Q: A tryptophan sits on a strand of the target, an ArsR family transcriptional regulator, just beyond a pair of arginines. What does an antibody Fv need to bind there?

Target: MELLEVIKSLSNETRLNILKWLKDPYAHFPKEELSEEALELGVCVSDIAKKAGMSVPTVSDYLKTMAVANILIATRRGQWTYYKRNEQLLQELAMHIKNVL

Starting design: VH: EVQLVQSGAEVKKPGSSVKVSCKASGGTFRKSVISWVRQAPGQGLEWMGGYFIPRKKKNYAQKFQGRVTITADESTSTAYMELSSLRSEDTAVYYCARDDGIRIIYGGTPDDPSIYWGQGTLVTVSS VL: DIQMTQSPSSLSASVGDRVTITCRASQSDDDDLNWYQQKPGKAPKLLIYDASSLQSGVPSRFSGSGSGTDFTLTISSLQPEDFATYYCQQNIYDEETFGQGTKLEIK

Here is the predicted structure of the unmutated complex.
């Protein structure tokens, strides 16, 4: 885990909100798009952009920043990119904050 | 082996609609992304739209928004593209393409692509 | 709008020549760039995916390179069967975009 890069990627209110929404997709996104197979992939860029009230290119950049930091896992299916939380990395971060910082 | 077989050539009048079918065999159709791409005589490839079957997610190229509809029938493993209000410039070969690939970005080894093309369907629009 | 610009639009070359075709994307997207070969009357055939990965069954004389917005397809020693039109293609923002094509003619 590259701690500084992880913290830098989280230092944005919109990126933190996205991370929160992806923790509970059922509470934040249309249920029709959350089939069993879809939950393995997460939520696509366009649906996240709609929730955020922002353009797709802007949200894509936010998601890419978090994915490069390994906070999100990005999966491509054709022209669609889906994002979900990297729960293992987030658990490591929580433990590091508690025990080291 | 995955195979895509498209419906036969059609001749249409301006103002009418055409519906091209694309029947898939092999693989798991319900897990696919289906794309429609056309090519006018002597011209390049032009993407029309796509349909991610598992999520029922569709997106159409802006040029065709409002005239194109892409659907799928999972029971027959057949995708459809319907283009309405036909004009002479809609004369083209229409291809379906199927993408079964999964690509993890920023953290995995890429799998080989699983992209398959139909044979094409000529649609001629003339008065 | 996402746009892909290929250069050149056509070229003539001899068997054995090294051929280079370039593609410039208006937007960068994780090097998810494909190269297709299309012969008259046939569906496109995938050659290169993810900018530089060679599709199974494609001869090793084909290679792809580049990143960001600038990409290149190279044929190291042109063969008679390589006479075709070549397209770059990108997946970005829920869309597919093709370049306008490059027609390769054998002298």
């Amino acid at each position: 885990m590259e701690l500084l890069e992880v913290i830098k990627s989280l230092s944005n209110e919109t990126r933190l909100n996205i991370l929160k929404w992806l923790k509970d997709p059922y509470a934040h996104f249309p249920k029709e798009e959350l089939s069993e197979e879809a939950l393995e992939l997460g939520v696509c860029v366009s649906d996240i952009a709609k929730k955020a009230g922002m353009s797709v290119p802007t949200v894509s950049d936010y998601l890419k920043t978090m994915a490069v930091a390994n906070i999100l896992i990005a999966t491509r299916r054709g022209q669609w990119t889906y994002y979900k939380r990297n729960e293992q990395l987030l658990q490591e971060l929580a433990m590091h904050i508690k025990n080291v910082l | 082996e995955v195979q895509l077989v498209q419906s036969g050539a059609e001749v249409k009048k301006p103002g009418s609609s055409v519906k091209v079918s694309c029947k898939a065999s092999g693989g798991t159709f319900r897990k696919s992304v289906i794309s429609w791409v056309r090519q006018a005589p002597g011209q390049g490839l032009e993407w029309m739209g796509g349909y991610f079957i598992p999520r029922k997610k569709k997106n159409y190229a802006q040029k065709f928004q409002g005239r194109v509809t892409i659907t799928a029938d999972e029971s027959t493993s057949t995708a459809y593209m319907e283009l309405s209000s036909l004009r002479s410039e809609d004369t083209a070969v229409y291809y379906c393409a199927r993408d079964d690939g999964i690509r993890i970005i920023y953290g995995g080894t890429p799998d080989d692509p699983s992209i398959y093309w139909g044979q094409g369907t000529l649609v001629t629009v003339s008065s | 709008d996402i746009q892909m610009t290929q250069s050149p639009s056509s070229l003539s070359a001899s068997v054995g020549d090294r051929v280079t075709i370039t593609c410039r994307a208006s937007q960068s997207d994780d090097d998810d760039l494909n190269w297709y070969q299309q012969k008259p009357g046939k569906a496109p055939k995938l050659l290169i995916y993810d900018a530089s990965s060679l599709q199974s069954g494609v001869p090793s004389r084909f290679s792809g390179s580049g990143s960001g917005t600038d990409f290149t397809l190279t044929i190291s020693s042109l063969q008679p069967e390589d006479f075709a039109t070549y397209y770059c293609q990108q997946n970005i923002y829920d869309e597919e975009t093709f370049g306008q094509g490059t027609k390769l003619e054998i002298k």

A: Every structure and binding verdict here comes from computation, not experiment. H: and L: mark the binder's heavy and light chains, each numbered sequentially; target residues have no prefix. Initially, CDR-H3 pairs with the backbone of Ala74 and Arg76, CDR-H2 covers Trp80, and CDR-L1 aspartates meet Lys64 and Arg76.

Q: Is H:R55H + H:Y106Q a favourable change?

A: It is predicted to be neutral, so the starting sequence remains the working design. In CDR-H2, H:Arg55 hydrogen-bonds to the backbone of Glu33 and Gly42; histidine bonds instead to Tyr82 and the Ala38 backbone. In CDR-H3, glutamine gives up H:Tyr106's packing against Lys64 and Val68 but bonds to Asn70 and the Ala67 backbone. Gains and losses may cancel.

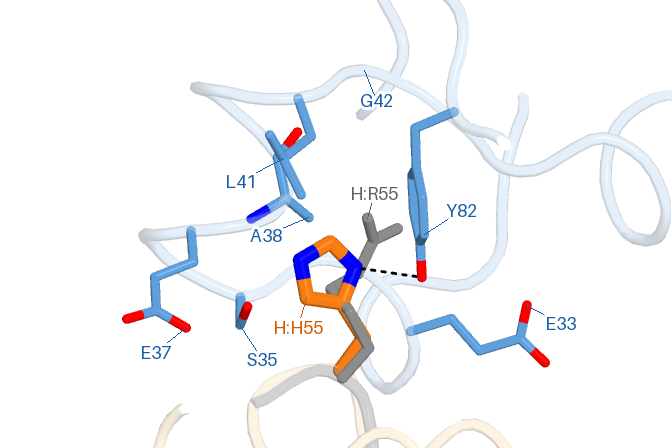
H:R55H near Glu33, Ala38, Gly42 and Tyr82, with the old side chain gray, the new one orange and target residues blue. These views use one predicted model apiece and draw its polar contacts as dashes; the description keeps to bonds found in a majority of the models.

Q: Were the binder to carry H:R55V, how would it fare?

A: Better, by prediction, and this variant becomes the working design. Valine trades arginine's hydrogen bonds for packing against Glu37 and Ala38, while L:Asp30 loses its salt bridge to Arg76. A compact nonpolar group may suit this helix better than a long, flexible one.

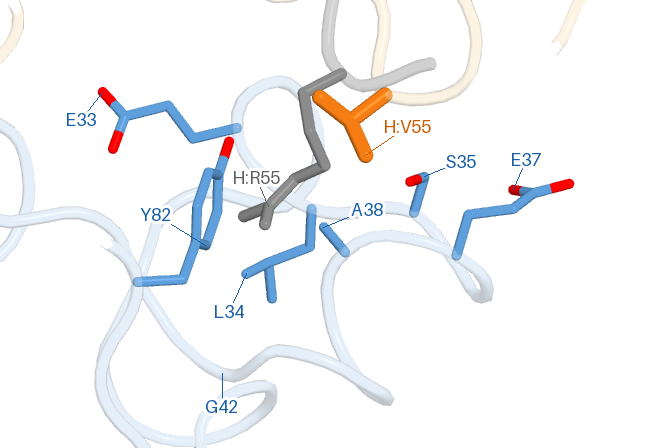
H:R55V beside Glu33, Glu37, Ala38 and Tyr82.

Q: Would skipping H:K58R + H:D100N mean missing a better binder?

A: No, predicted binding declines, so neither is kept. Before and after, H:58 only grazes Trp80 and H:100 only grazes Arg77. Elsewhere, H:Tyr106 loses contact with Ala74, while L:Asp29 gains a salt bridge to Lys64 and L:Glu96 meets Gln79. These contacts don't clearly explain the decline.

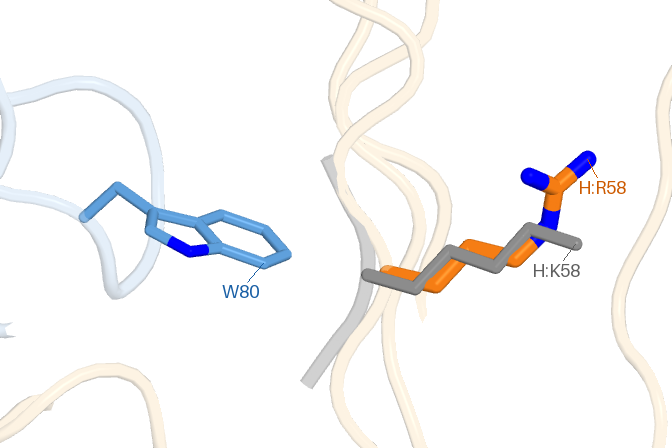
H:K58R shown with Trp80.

Q: If the working design acquires L:Y93I, which way does binding move?

A: Downward, in the model, so tyrosine stays. L:Tyr93 in CDR-L3 lies across Val56, Pro57 and Ser60, whereas isoleucine reaches only Val56. The broad ring probably covers this helix in a way the smaller, branched side chain cannot.

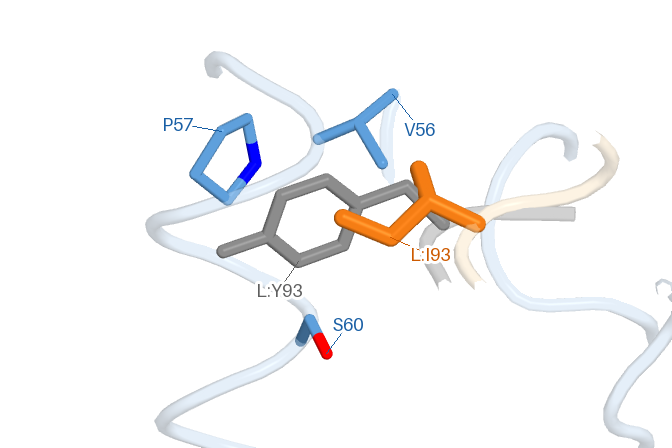
L:Y93I beside Val56, Pro57 and Ser60.

Q: If we introduce H:I104Y, should we expect improvement?

A: No, a decline is expected, and isoleucine remains. H:Ile104 in CDR-H3 skims Ile73, Ala74 and Thr75, while tyrosine rests against Thr75. That closer contact leaves the loss unexplained.

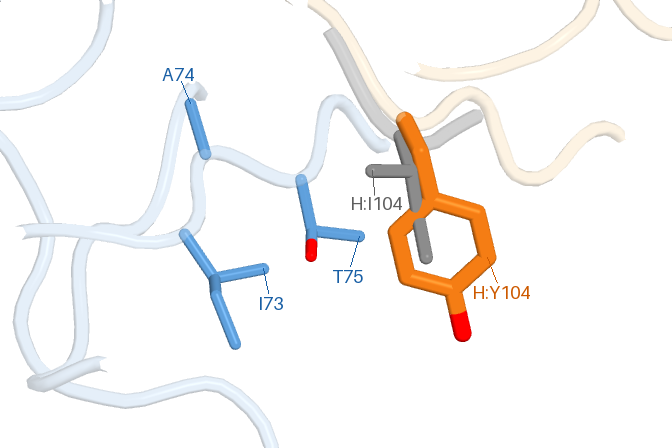
H:I104Y alongside Ile73, Ala74 and Thr75.

Q: Does H:V33L + L:N91G favour binding?

A: No, it is predicted to be strongly unfavourable and is set aside. H:Val33 in CDR-H1 nestles against Arg77, Gly78 and Trp80, and L:Asn91 in CDR-L3 touches Gln79. The variant cannot be placed reliably, so its contacts are unknown. Leucine might crowd the target's turn, or glycine might loosen CDR-L3.

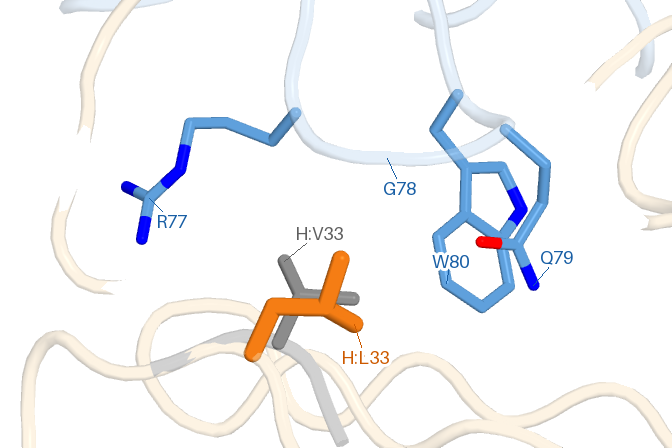
H:V33L with Arg77, Gly78, Gln79 and Trp80.

Q: How would H:R103K + H:I105L fare against the working design?

A: It is predicted to do better, and both replacements carry forward. These CDR-H3 positions keep their backbone hydrogen bonds to Arg76 and Ala74, and leucine packs much as isoleucine does. With lysine, the close approach of like charges between H:Arg103 and Arg76 disappears. H:Ile104 also settles onto Thr75, and L:Asp30 regains its bridge to Arg76. Reduced repulsion may help, though neither replacement can take sole credit.

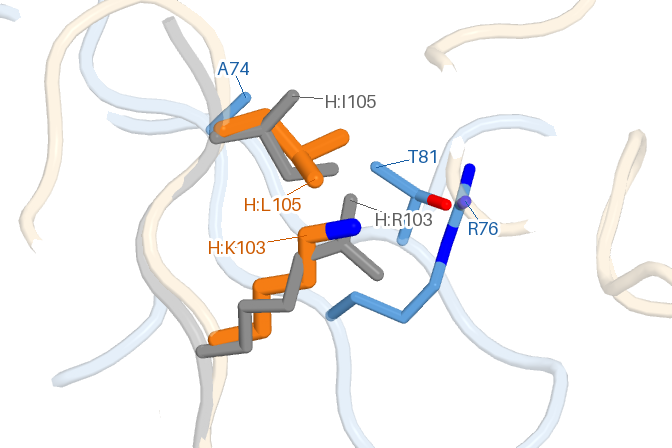
H:R103K + H:I105L near Ala74, Arg76 and Thr81.

Q: Would skipping H:P54L mean missing a better binder?

A: No, modelled binding is about the same, so proline stays. Either residue at this CDR-H2 position leans on Glu37, and with leucine the neighbouring H:Val55 loses its own contact there. The extra bulk seems to bring no net gain.

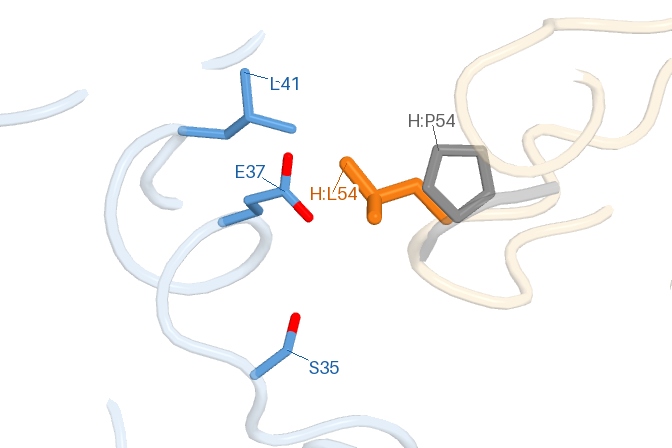
H:P54L near Ser35, Glu37 and Leu41.

Q: Suppose the working design acquires H:D99H + H:L105Y. Where does binding go?

A: Sharply downward, by prediction, and neither is kept. Histidine touches Gly78 as H:Asp99 does. Tyrosine retains the backbone bond to Ala74 and the contact with Arg76 but no longer packs against Ala74. Also lost are H:Gly101's hydrogen bond to Arg77, H:Ile104's contact with Thr75 and L:Asp30's bridge to Arg76. One or both rings may shift CDR-H3 against the strand.

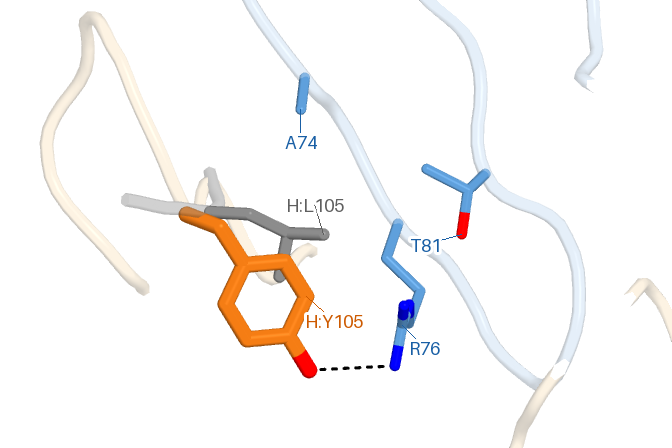
H:L105Y near Ala74, Arg76 and Thr81.

Q: Should we expect L:D30G to improve the binder?

A: No meaningful change is expected, and aspartate remains. Glycine gives up this CDR-L1 salt bridge to Arg76 and makes no lasting contact. The bridge seems dispensable, perhaps because other aspartates lie nearby in the loop.

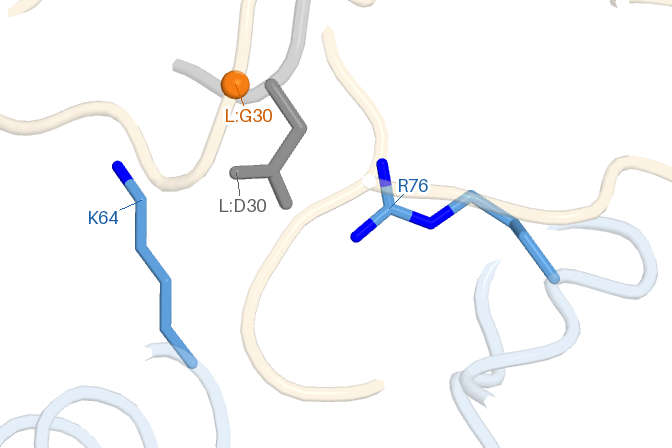
L:D30G with Lys64 and Arg76.

Q: Is H:G50R + H:I102L a favourable change?

A: No, the prediction is far worse, so both are left behind. H:Gly50 in CDR-H2 lies at the edge of Gln79 and Trp80, and H:Ile102 in CDR-H3 rests on Arg77. No dependable arrangement emerges for the variant. Arginine may not fit where glycine sits, but the two effects cannot be separated.

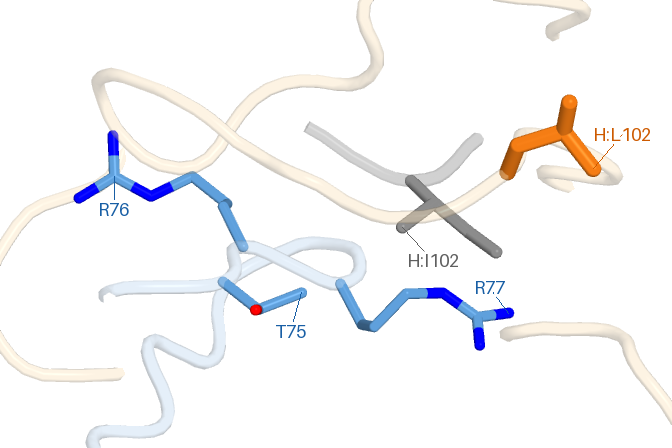
H:I102L, laid onto the earlier design's pose, with Thr75, Arg76 and Arg77.

Q: Were the binder to carry H:K58E, how would it compare?

A: It is computed to be on par, so lysine stays. Both side chains merely brush Trp80, and the tolerated reversal suggests that charge matters little at this CDR-H2 position.

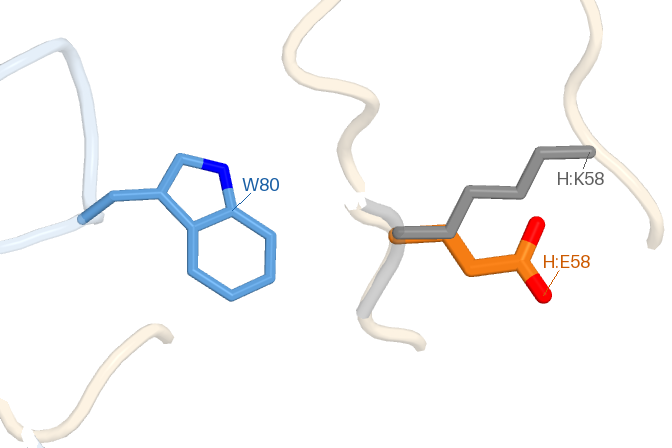
H:K58E shown with Trp80.

Q: Would passing over H:D99Y cost us a better binder?

A: No, predicted binding falls, and aspartate stays. Both residues contact Gly78, so the contacts offer no explanation. Since the histidine-bearing variant also declines, this CDR-H3 position may prefer something small or acidic.

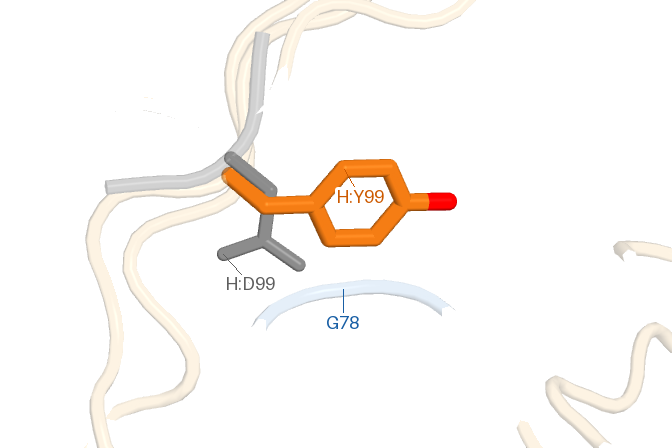
H:D99Y beside Gly78.

Q: With H:F52L, which direction would binding move?

A: It stays flat in the model, and phenylalanine is retained. Leucine loses Leu41 but still lies against Arg77, Trp80 and Tyr82. Hydrophobic coverage of these strand residues by CDR-H2 apparently matters more than aromaticity.

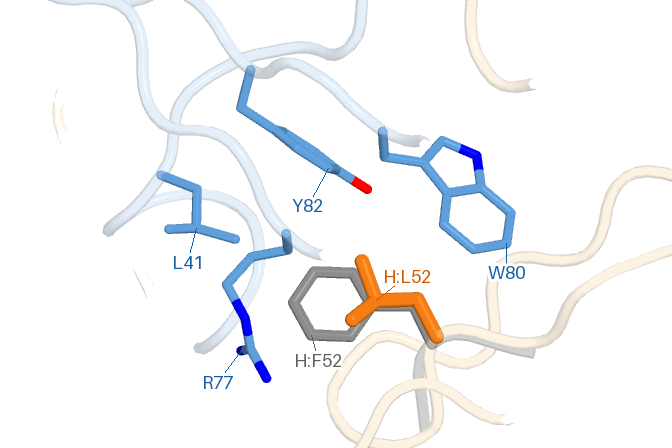
H:F52L among Leu41, Arg77, Trp80 and Tyr82.

Q: If we introduce H:I102E + L:I92L, should the binder improve?

A: Yes, improvement is expected, and both join the working design. Glutamate keeps H:Ile102's packing against Arg77 and adds Thr75. In CDR-L3, L:Ile92 grazes Gln79, and leucine grazes Arg76 too. An acid plausibly suits this arginine-bearing strand, but it forms no salt bridge, and neither replacement appears alone.

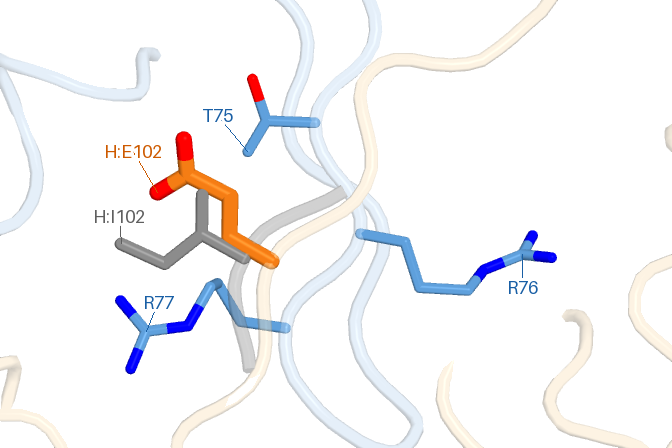
H:I102E alongside Thr75, Arg76 and Arg77.

Q: Is H:V55S favourable for binding?

A: No, it is predicted to be unfavourable, so valine stays. Serine exchanges packing against Glu37 and Ala38 for a hydrogen bond to Tyr82. H:Pro54 and H:Lys57 gain hydrogen bonds to Ser35 and Glu33, and L:Glu96 meets Gln79, but L:Asp94 loses its bonds to the backbone of Ser46 and Thr81. As with arginine, polar contacts here seem worth less than valine's nonpolar fit.

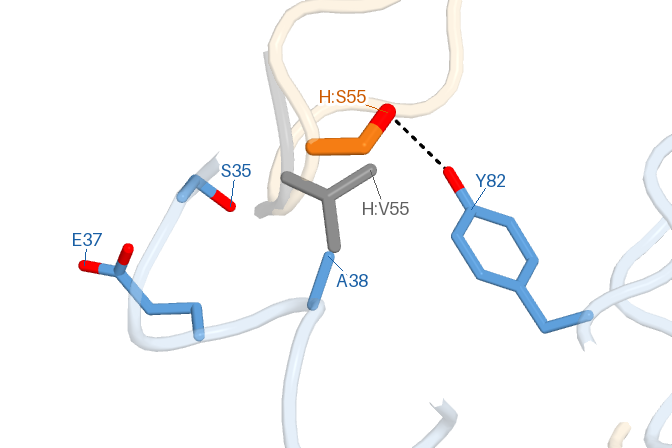
H:V55S near Ser35, Glu37, Ala38 and Tyr82.

Q: Which design comes out best overall?

A: The one carrying H:R55V + H:I102E + H:R103K + H:I105L + L:I92L. It is predicted to bind far better than the start, with a confidently modelled interface.

Final design: VH: EVQLVQSGAEVKKPGSSVKVSCKASGGTFRKSVISWVRQAPGQGLEWMGGYFIPVKKKNYAQKFQGRVTITADESTSTAYMELSSLRSEDTAVYYCARDDGEKILYGGTPDDPSIYWGQGTLVTVSS VL: DIQMTQSPSSLSASVGDRVTITCRASQSDDDDLNWYQQKPGKAPKLLIYDASSLQSGVPSRFSGSGSGTDFTLTISSLQPEDFATYYCQQNLYDEETFGQGTKLEIK

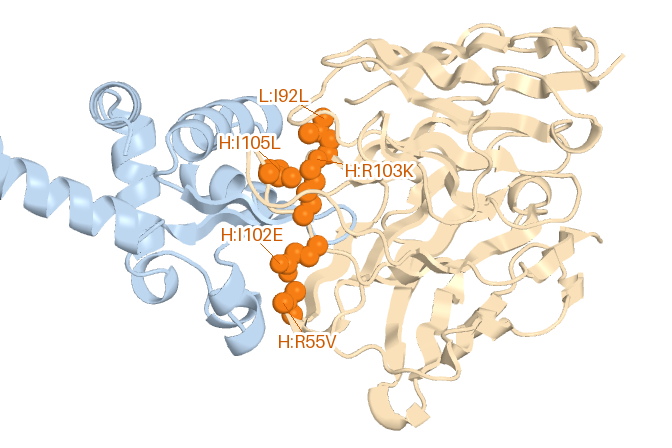
The whole final complex, with the target pale blue, the binder pale orange and side chains that differ from the start as orange spheres.

Q: What does this target want from a binder?

A: The predictions favour backbone pairing with Ala74 and Arg76 through H:Leu105 and H:Lys103, with acids around the arginines: L:Asp29 and L:Asp32 at Arg76, and H:Glu102 beside Arg77. They favour hydrophobic cover for Trp80 from H:Val33 and either phenylalanine or leucine at H:52, a compact nonpolar residue at H:55, a broad ring at L:93, and hydrogen bonds from L:Asp94 to Ser46, Gln79 and Thr81.

They discourage tyrosine at H:99 or H:104, serine at H:55 and isoleucine at L:93. Extra bulk at H:33, H:50 or H:105 is also suspect, although that evidence comes only from paired replacements.